# Sequence Changes in a Minibinder for a Rhodococcus OB-Fold Protein

The target was an OB-fold domain-containing protein from Rhodococcus sp. CX.

Target sequence: MPGRIPVVDYLVLADPPYLQAHTCVGCNALFFDRRNACAHCGAREFTSKALANSGRVRAYTQVHRAAPSVPVPYISVIVDLDGGGVVKANLLDTDLDDITSGLVVRLTTFVAGVDDDGTEAIAFGYVPVKEQQ

Starting binder sequence: MRISLKMAIRMINEFLDRFVEEGLSKEELFDQVLDFAEKYLSERKKQVFLTSFFDEFERRFPEYFNQ

In silico complex, binder last:
């Protein structure tokens, strides 16, 4: 099998894959990026937290205008994750007419591109959980 | 000189870190990212890199999304 790399550092390519956040010890704020100090309270200690793969759509929009070379249209969602955290990401494989506030979704991954040596670059998005309509 | 997609993905974090550390405007950052992509990436890699960068920028800095 060719190697796989995540497009973003916080996507952990386990089975199943998941997002890993950094939780401020001082105030419990969540951050996906690496930080020397908490932007909310200034504390310098963080712990890792694996975020739940499922959540519910808080808000959505169809994006028709984006930066150069970025394909449009796409559906952008704000997902309230089960057990905590909020993630903005694309909603995949979903017709606009099927989206309602509170739609149950789960994390999915896909190959965003393949490098010259065959290494796959893996991105993430969300898809509906059809059993919980 | 062309670079690998792996190296380009690493540069996404570098650009985002420089945005914070150097106090660049959104426009300055975007110009640098687009110039980098044009200079070093093939068309296929450019699409992946730019999509990933702008997705991550929107996630990290939502306050700049509507500008």
């Amino acid at each position: 099998m060719p190697g796989r790399i995540p497009v973003v550092d916080y996507l952990v390519l386990a089975d199943p894959p998941y997002l890993q956040a950094h939780t401020c010890v001082g105030c419990n704020a969540l951050f996906f990026d690496r930080r020397n100090a908490c932007a909310h309270c200034g504390a310098r200690e963080f712990t890792s937290k694996a975020l739940a793969n499922s959540g519910r759509v808080r808000a959505y929009t169809q994006v028709h205008r984006a930066a150069p070379s970025v394909p449009v249209p796409y559906i952008s969602v704000i997902v309230d994750l089960d057990g905590g955290g909020v993630v903005k990401a694309n909603l995949l494989d979903t017709d606009l007419d099927d989206i309602t506030s509170g739609l149950v979704v789960r994390l999915t991954t896909f190959v965003a591109g393949v490098d010259d040596d065959g290494t796959e670059a893996i991105a993430f998005g969300y898809v509906p959980v059809k059993e919980q309509q | 000189m062309r670079i690998s997609l792996k190296m380009a993905i690493r540069m996404i974090n570098e650009f985002l870190d420089r945005f914070v550390e150097e106090g660049l405007s959104k426009e300055e950052l975007f110009d640098q990212v687009l110039d980098f992509a044009e200079k070093y990436l093939s068309e296929r890699k450019k699409q992946v890199f730019l999509t990933s960068f702008f997705d991550e920028f929107e996630r990290r800095f939502p306050e700049y999304f509507n500008q």

All structures and outcomes here were computed rather than measured, with each change judged from the predicted interface.

## 1. N13H + V48Y + F65Q

Predicted affinity was lower for N13H + V48Y + F65Q than for the starting design, which remained the reference. The variant could not be placed reliably on the target. Binder N13 and F65 had been peripheral, whereas V48, in helix 3, had packed against target A112. Tyrosine may have been too bulky for that spot.

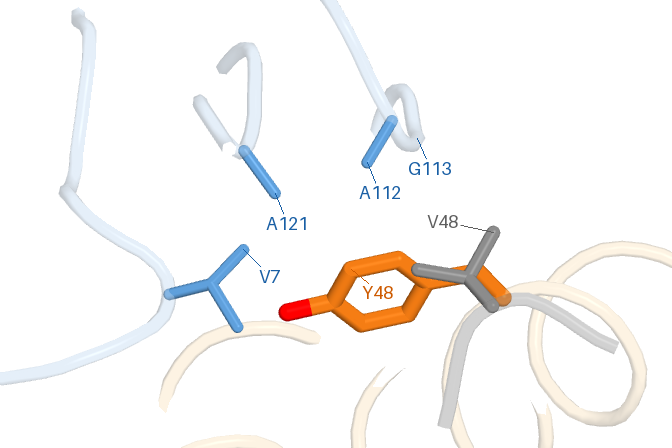
V48Y is shown near target V7, A112, G113 and A121, with the old side chain gray, the new one orange and the target's residues blue. Throughout, dashed lines are the polar contacts of just the one model drawn; the text goes by what most predictions agree on, which may be fewer bonds.

## 2. L5A + K45E + E58Q

The calculation strongly disfavored L5A + K45E + E58Q, and no dependable binding geometry emerged. In helix 1, binder L5 had packed against target G113, D115 and A121, while K45 and E58 in helix 3 had formed salt bridges with target D116 and K88, respectively. Shrinking the leucine, reversing one charge and removing the other could each have contributed.

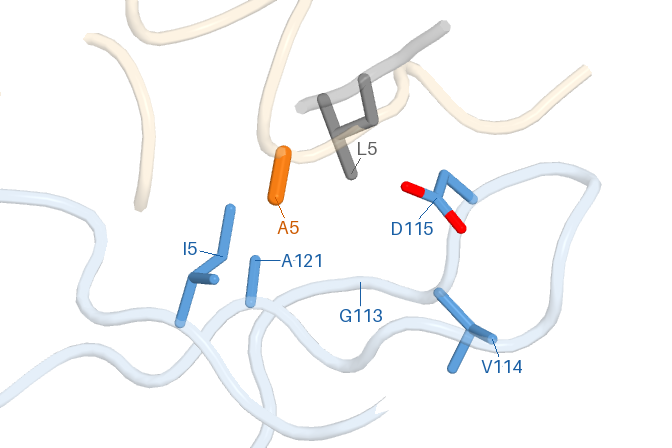
L5A is shown beside target G113, V114, D115 and A121.

## 3. L34Y + R44Y + S52V

With L34Y + R44Y + S52V, predicted affinity was higher, and this variant became the reference. Binder positions 34 and 44 had lacked persistent contacts. Now Y34, in helix 2, brushed target A67 and P68, and Y44, in helix 3, hydrogen-bonded to the backbone of target V114. Binder V52 packed against target V7, a nonpolar side chain that serine had only grazed.

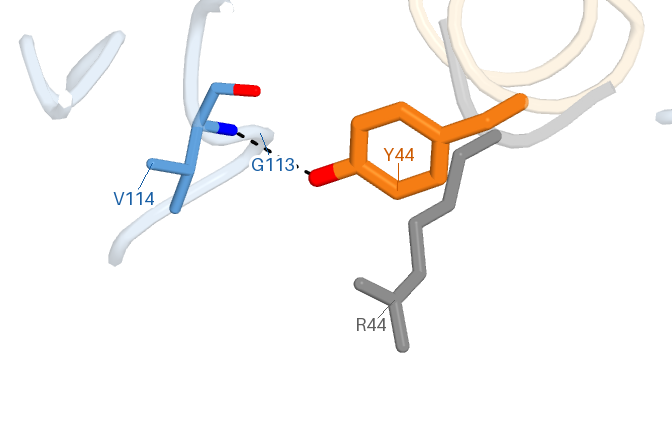
R44Y is shown with target G113 and V114.

## 4. K45Y + V52L + F61Y

The combination K45Y + V52L + F61Y was disfavored by the calculation and set aside. Binder Y45 exchanged the salt bridge to target D116 for hydrogen bonds to D115 and D116. Binder L52 reached target A112 as well as V7, and Y61 skimmed target D33. The added contacts perhaps failed to repay the loss of a positive charge beside these aspartates.

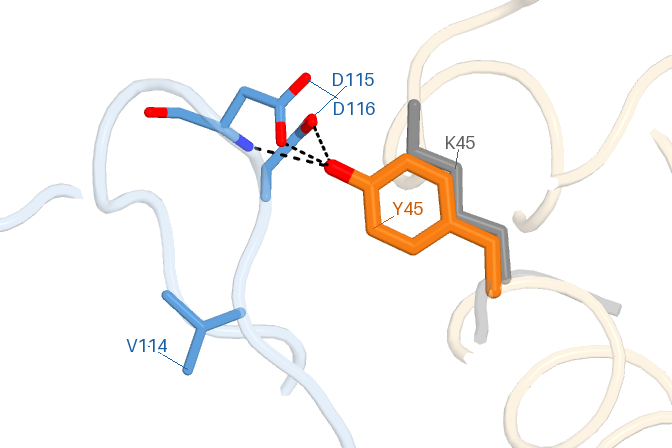
K45Y is shown next to target V114, D115 and D116.

## 5. K6R + I9F + Q47K

Predicted affinity rose with K6R + I9F + Q47K, and all three replacements were carried forward. In helix 1 of the reference, I9 had packed only against target V7. The larger F9 also reached target I5 and A121, a plausible gain in nonpolar burial. Binder R6 stayed against target I5 but lost a backbone hydrogen bond to D115, and position 47 remained marginal. Elsewhere, binder K45 gained a salt bridge with target D115.

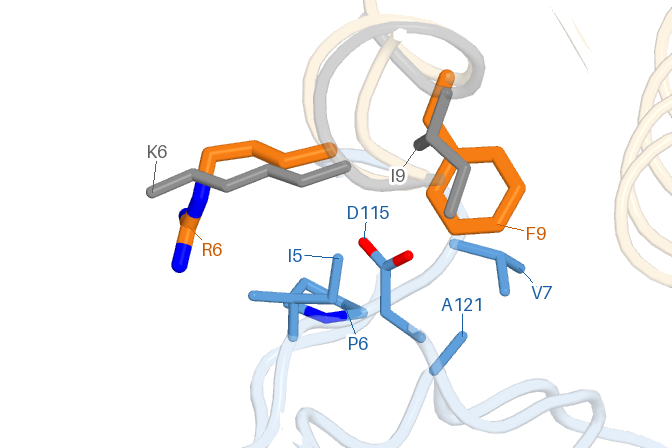
I9F and K6R are shown among target I5, P6, V7, D115 and A121.

## 6. K47R + V48I + F65Y

Predicted affinity was essentially unchanged by K47R + V48I + F65Y, so the reference stood. Binder I48 packed against target A112 and G113, just as valine had, while positions 47 and 65 made only glancing contacts before and after. These conservative replacements preserved each side chain's character, consistent with the neutral result.

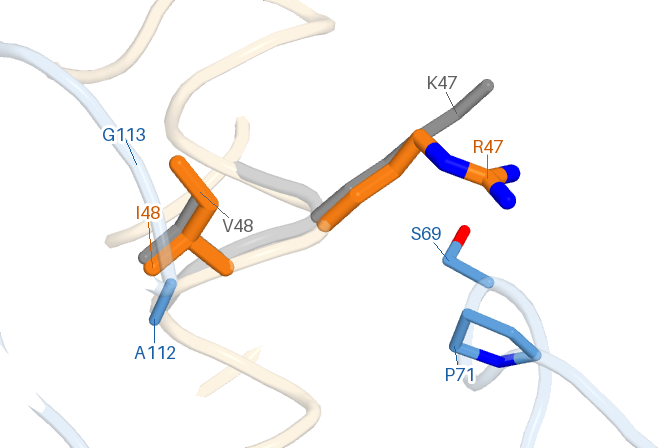
V48I and K47R are shown with target S69, P71, A112 and G113.

## 7. S4N + R6K + R59A

The variant S4N + R6K + R59A had lower predicted affinity and was not kept. Binder R59, in helix 3, had hydrogen-bonded to target Y10 and the K88 backbone and packed against F124. Alanine was too short to do any of this, the likeliest cause of the decline. Binder K6 recovered the backbone hydrogen bond to target D115, and position 4 stayed peripheral.

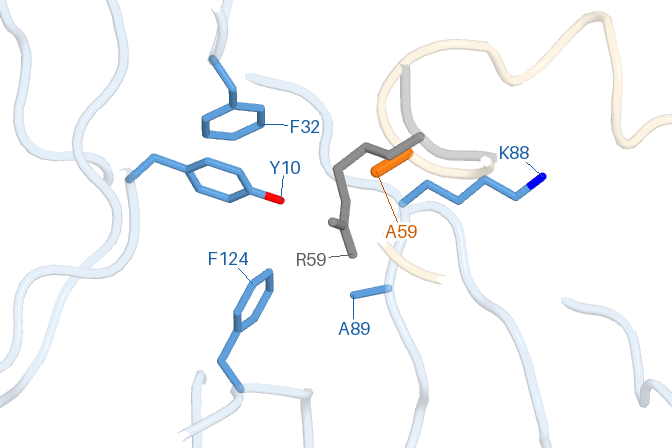
R59A is shown facing target Y10, F32, K88 and F124.

## 8. L5R + R6V + K46S

Predicted affinity was much lower for L5R + R6V + K46S, which had no reliable placement on the target. Binder L5 had packed against and hydrogen-bonded to target D115, R6 had rested on target I5, and K46 had merely brushed target S69. The trouble probably lay in helix 1, where a charged side chain replaced leucine and valine, a poorer helix former, replaced arginine.

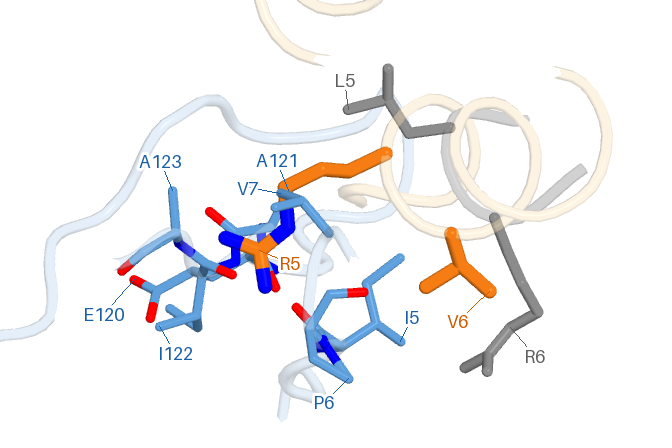
L5R and R6V are laid onto the reference's pose, near target I5, P6, V7 and A121.

## 9. V48I + T51P + F65A

The calculation favored V48I + T51P + F65A, making it the new reference. Binder P51 packed against target V70, which threonine had only grazed. Proline usually strains a helix, but here its nonpolar ring may have suited the target loop. Binder I48 kept valine's partners, and A65 gave up a faint contact with target K88. Since V48I also appeared in neutral variant 6, the other two replacements were the likelier contributors.

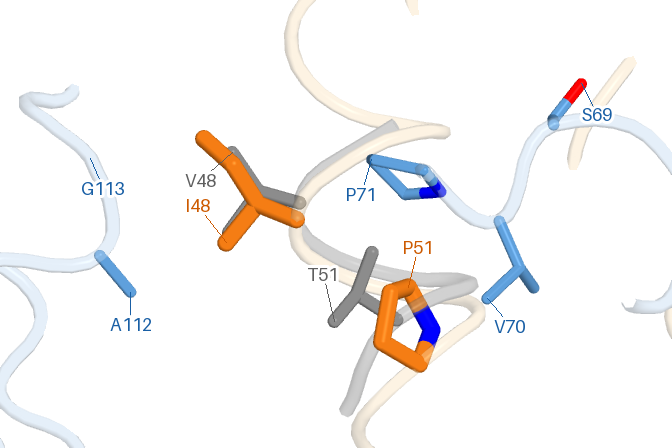
V48I and T51P are shown with target V70, P71, A112 and G113.

## 10. I48V + V52A + E58Q

Introducing I48V + V52A + E58Q lowered predicted affinity, and the reference was retained. Binder V48 preserved the packing on target A112 and G113, but A52 scarcely reached target V7. Binder Q58 hydrogen-bonded to target Y74 in place of the salt bridge with K88, and P51 no longer packed against target V70. Both lost packing and lost charge pairing could explain the result.

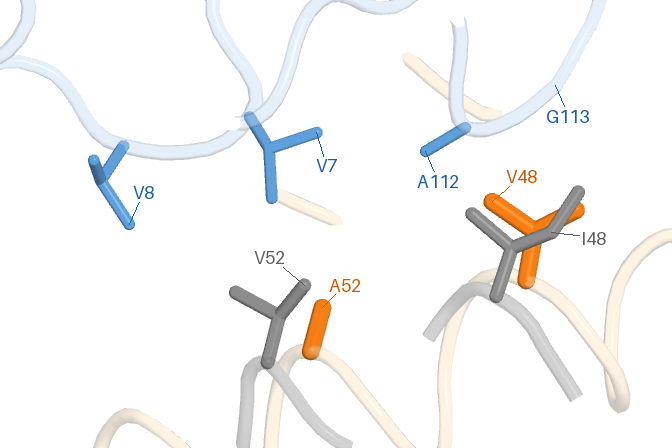
I48V and V52A are shown beside target V7, V8, A112 and G113.

## 11. L50T + F54L + E56L

The helix 3 replacements L50T + F54L + E56L were strongly disfavored by the calculation. Binder F54 had packed against target A67 and V70, whereas leucine held no lasting contact. Binder L56 still packed against target V8 and Y10 but could not hydrogen-bond to Y10, a role that binder D55 took up. Position 50 stayed marginal. Binder Y34 also lost the packing and hydrogen bond it had by then formed with target P68, suggesting a loosened hold on that loop.

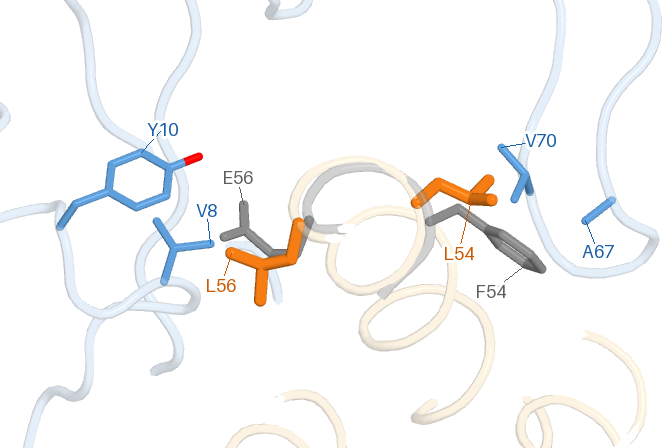
E56L and F54L are shown with target V8, Y10, A67 and V70.

## 12. R6E + V52D + E56P

For R6E + V52D + E56P, predicted affinity was far lower, and the modelled position of the binder was uncertain. Binder R6 had packed against target I5, V52 against V7, and E56 against V8 and Y10. Aspartate would bring a charge to a nonpolar contact, while proline would remove the hydrogen bond to Y10 and might distort helix 3. The charge reversal at position 6 could not be judged separately.

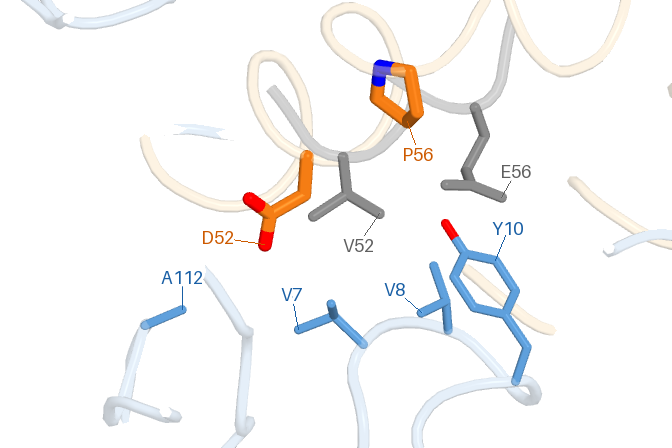
E56P and V52D are laid onto the reference's pose, near target V7, V8, Y10 and A112.

## 13. R6F + E58Q + R59I

The calculation disfavored R6F + E58Q + R59I, leaving the reference in place. Binder F6 kept the packing on target I5, and Q58 reduced the salt bridge with target K88 to a hydrogen bond. Binder I59 lost arginine's hydrogen bonds to target Y10 and the K88 backbone, along with its packing on Y10 and F32. As with alanine in variant 7, a shorter, nonpolar side chain seemed a poor substitute.

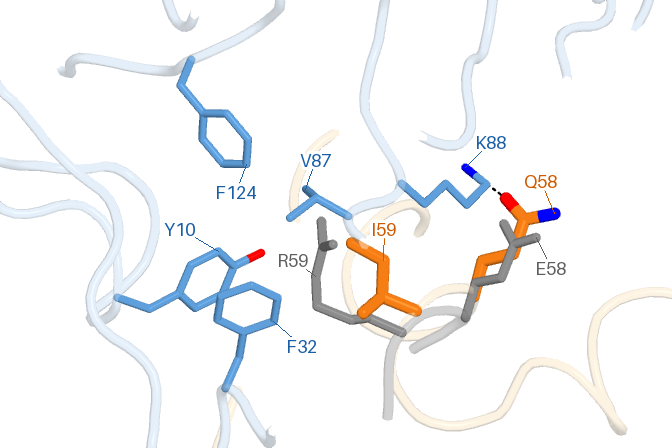
R59I and E58Q are shown near target Y10, F32, K88 and F124.

## 14. Y34L + P51T + V52A

Predicted affinity fell with Y34L + P51T + V52A, and the variant was dropped. Binder L34 lost tyrosine's packing on target P68 and its hydrogen bond to that residue's backbone. Binder T51 and A52 made only faint contact with target V70 and V7, respectively. These losses supported the earlier gains at the three positions without showing which mattered most.

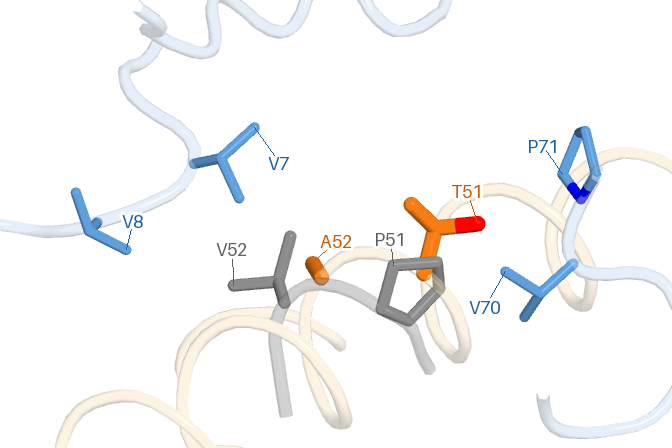
P51T and V52A are shown with target V7, V8, V70 and P71.

## 15. F9G + I48V + E58L

The variant F9G + I48V + E58L had much lower predicted affinity than the reference. Glycine removed binder F9's packing on target I5, V7 and A121 and may have destabilized helix 1. Binder L58 could not form the salt bridge with target K88, while V48 kept isoleucine's contacts. New packing by binder L5 on target G113, V114 and A121 evidently did not compensate.

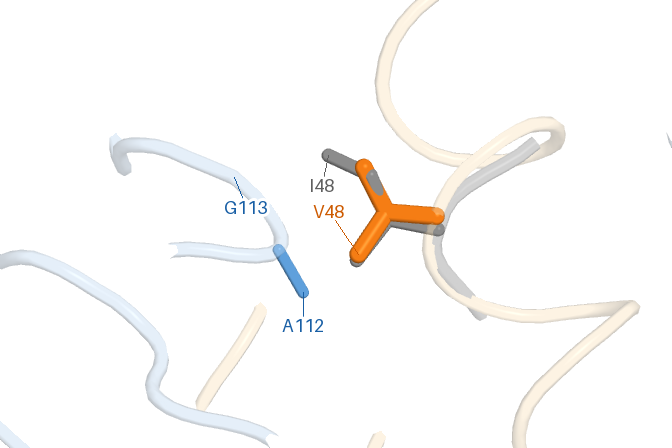
I48V is shown against target A112 and G113.

## 16. E14V + E21R + D55Q

Predicted affinity was higher with E14V + E21R + D55Q, which became the reference. Binder positions 14 and 21, in helix 1, made no persistent target contact before or after, and Q55 only brushed target Y10 and F124. Binder R59 gained a salt bridge with target D33 and lost its hydrogen bond to the K88 backbone, while binder E56 came near the like-charged D33. Removing acidic side chains may have eased repulsion from the target's aspartates, but the contacts did not clearly explain the gain.

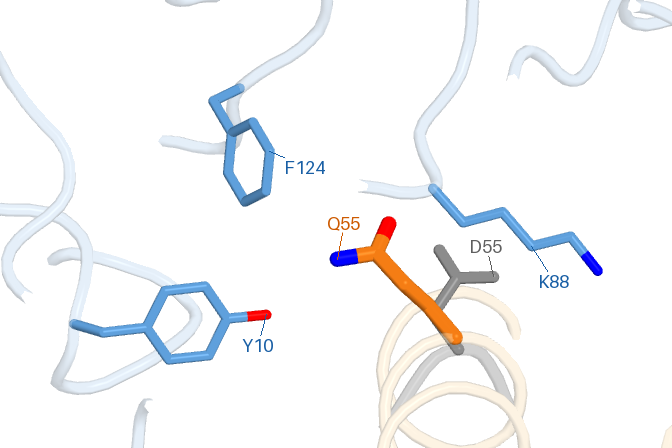
D55Q is shown near target Y10, K88 and F124.

## What the target wants from a binder

Variant 16, which included the replacements from variants 3, 5 and 9, was the best overall. Its interface was modelled with confidence, and its predicted affinity was far higher than that of the starting design.

Final binder sequence: MRISLRMAFRMINVFLDRFVREGLSKEELFDQVYDFAEKYLSEYKKKIFLPVFFQEFERRFPEYANQ

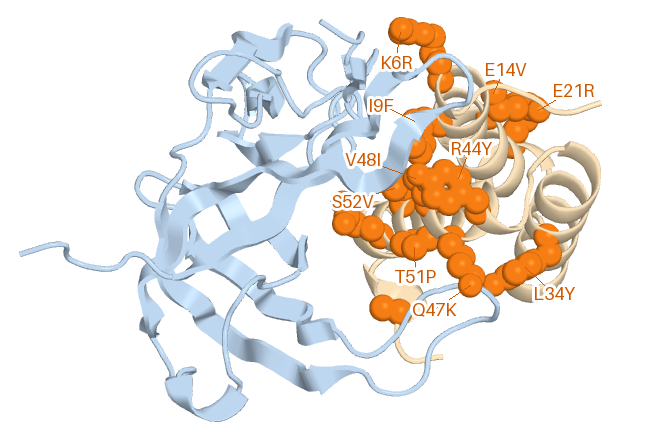
The whole final complex is shown with the target pale blue, the binder pale orange and the side chains that differ from the start as orange spheres.

Because replacements were always made in groups, preferences at single positions remain inferences. The predictions favored nonpolar packing along the target's strands and adjoining loops: binder L5 against target D115, F9 over target I5, V7 and A121, isoleucine or valine at 48 against target A112 and G113, and V52 against target V7. The target loop spanning A67 to V70 was best matched by rings, namely binder Y34, P51 and F54. Binder Y44 added a hydrogen bond to the backbone of target V114.

Around this packing, the predictions favored complementary charges and hydrogen bonds: binder K45 at target D115 and D116, E58 at target K88, E56 at target Y10, and the long R59 reaching target Y10, F32 and D33.

The calculation disfavored variants that removed these charges, shrank the side chains at binder positions 5, 9, 52 or 54, put a charge at 5 or 52, or placed tyrosine at 48.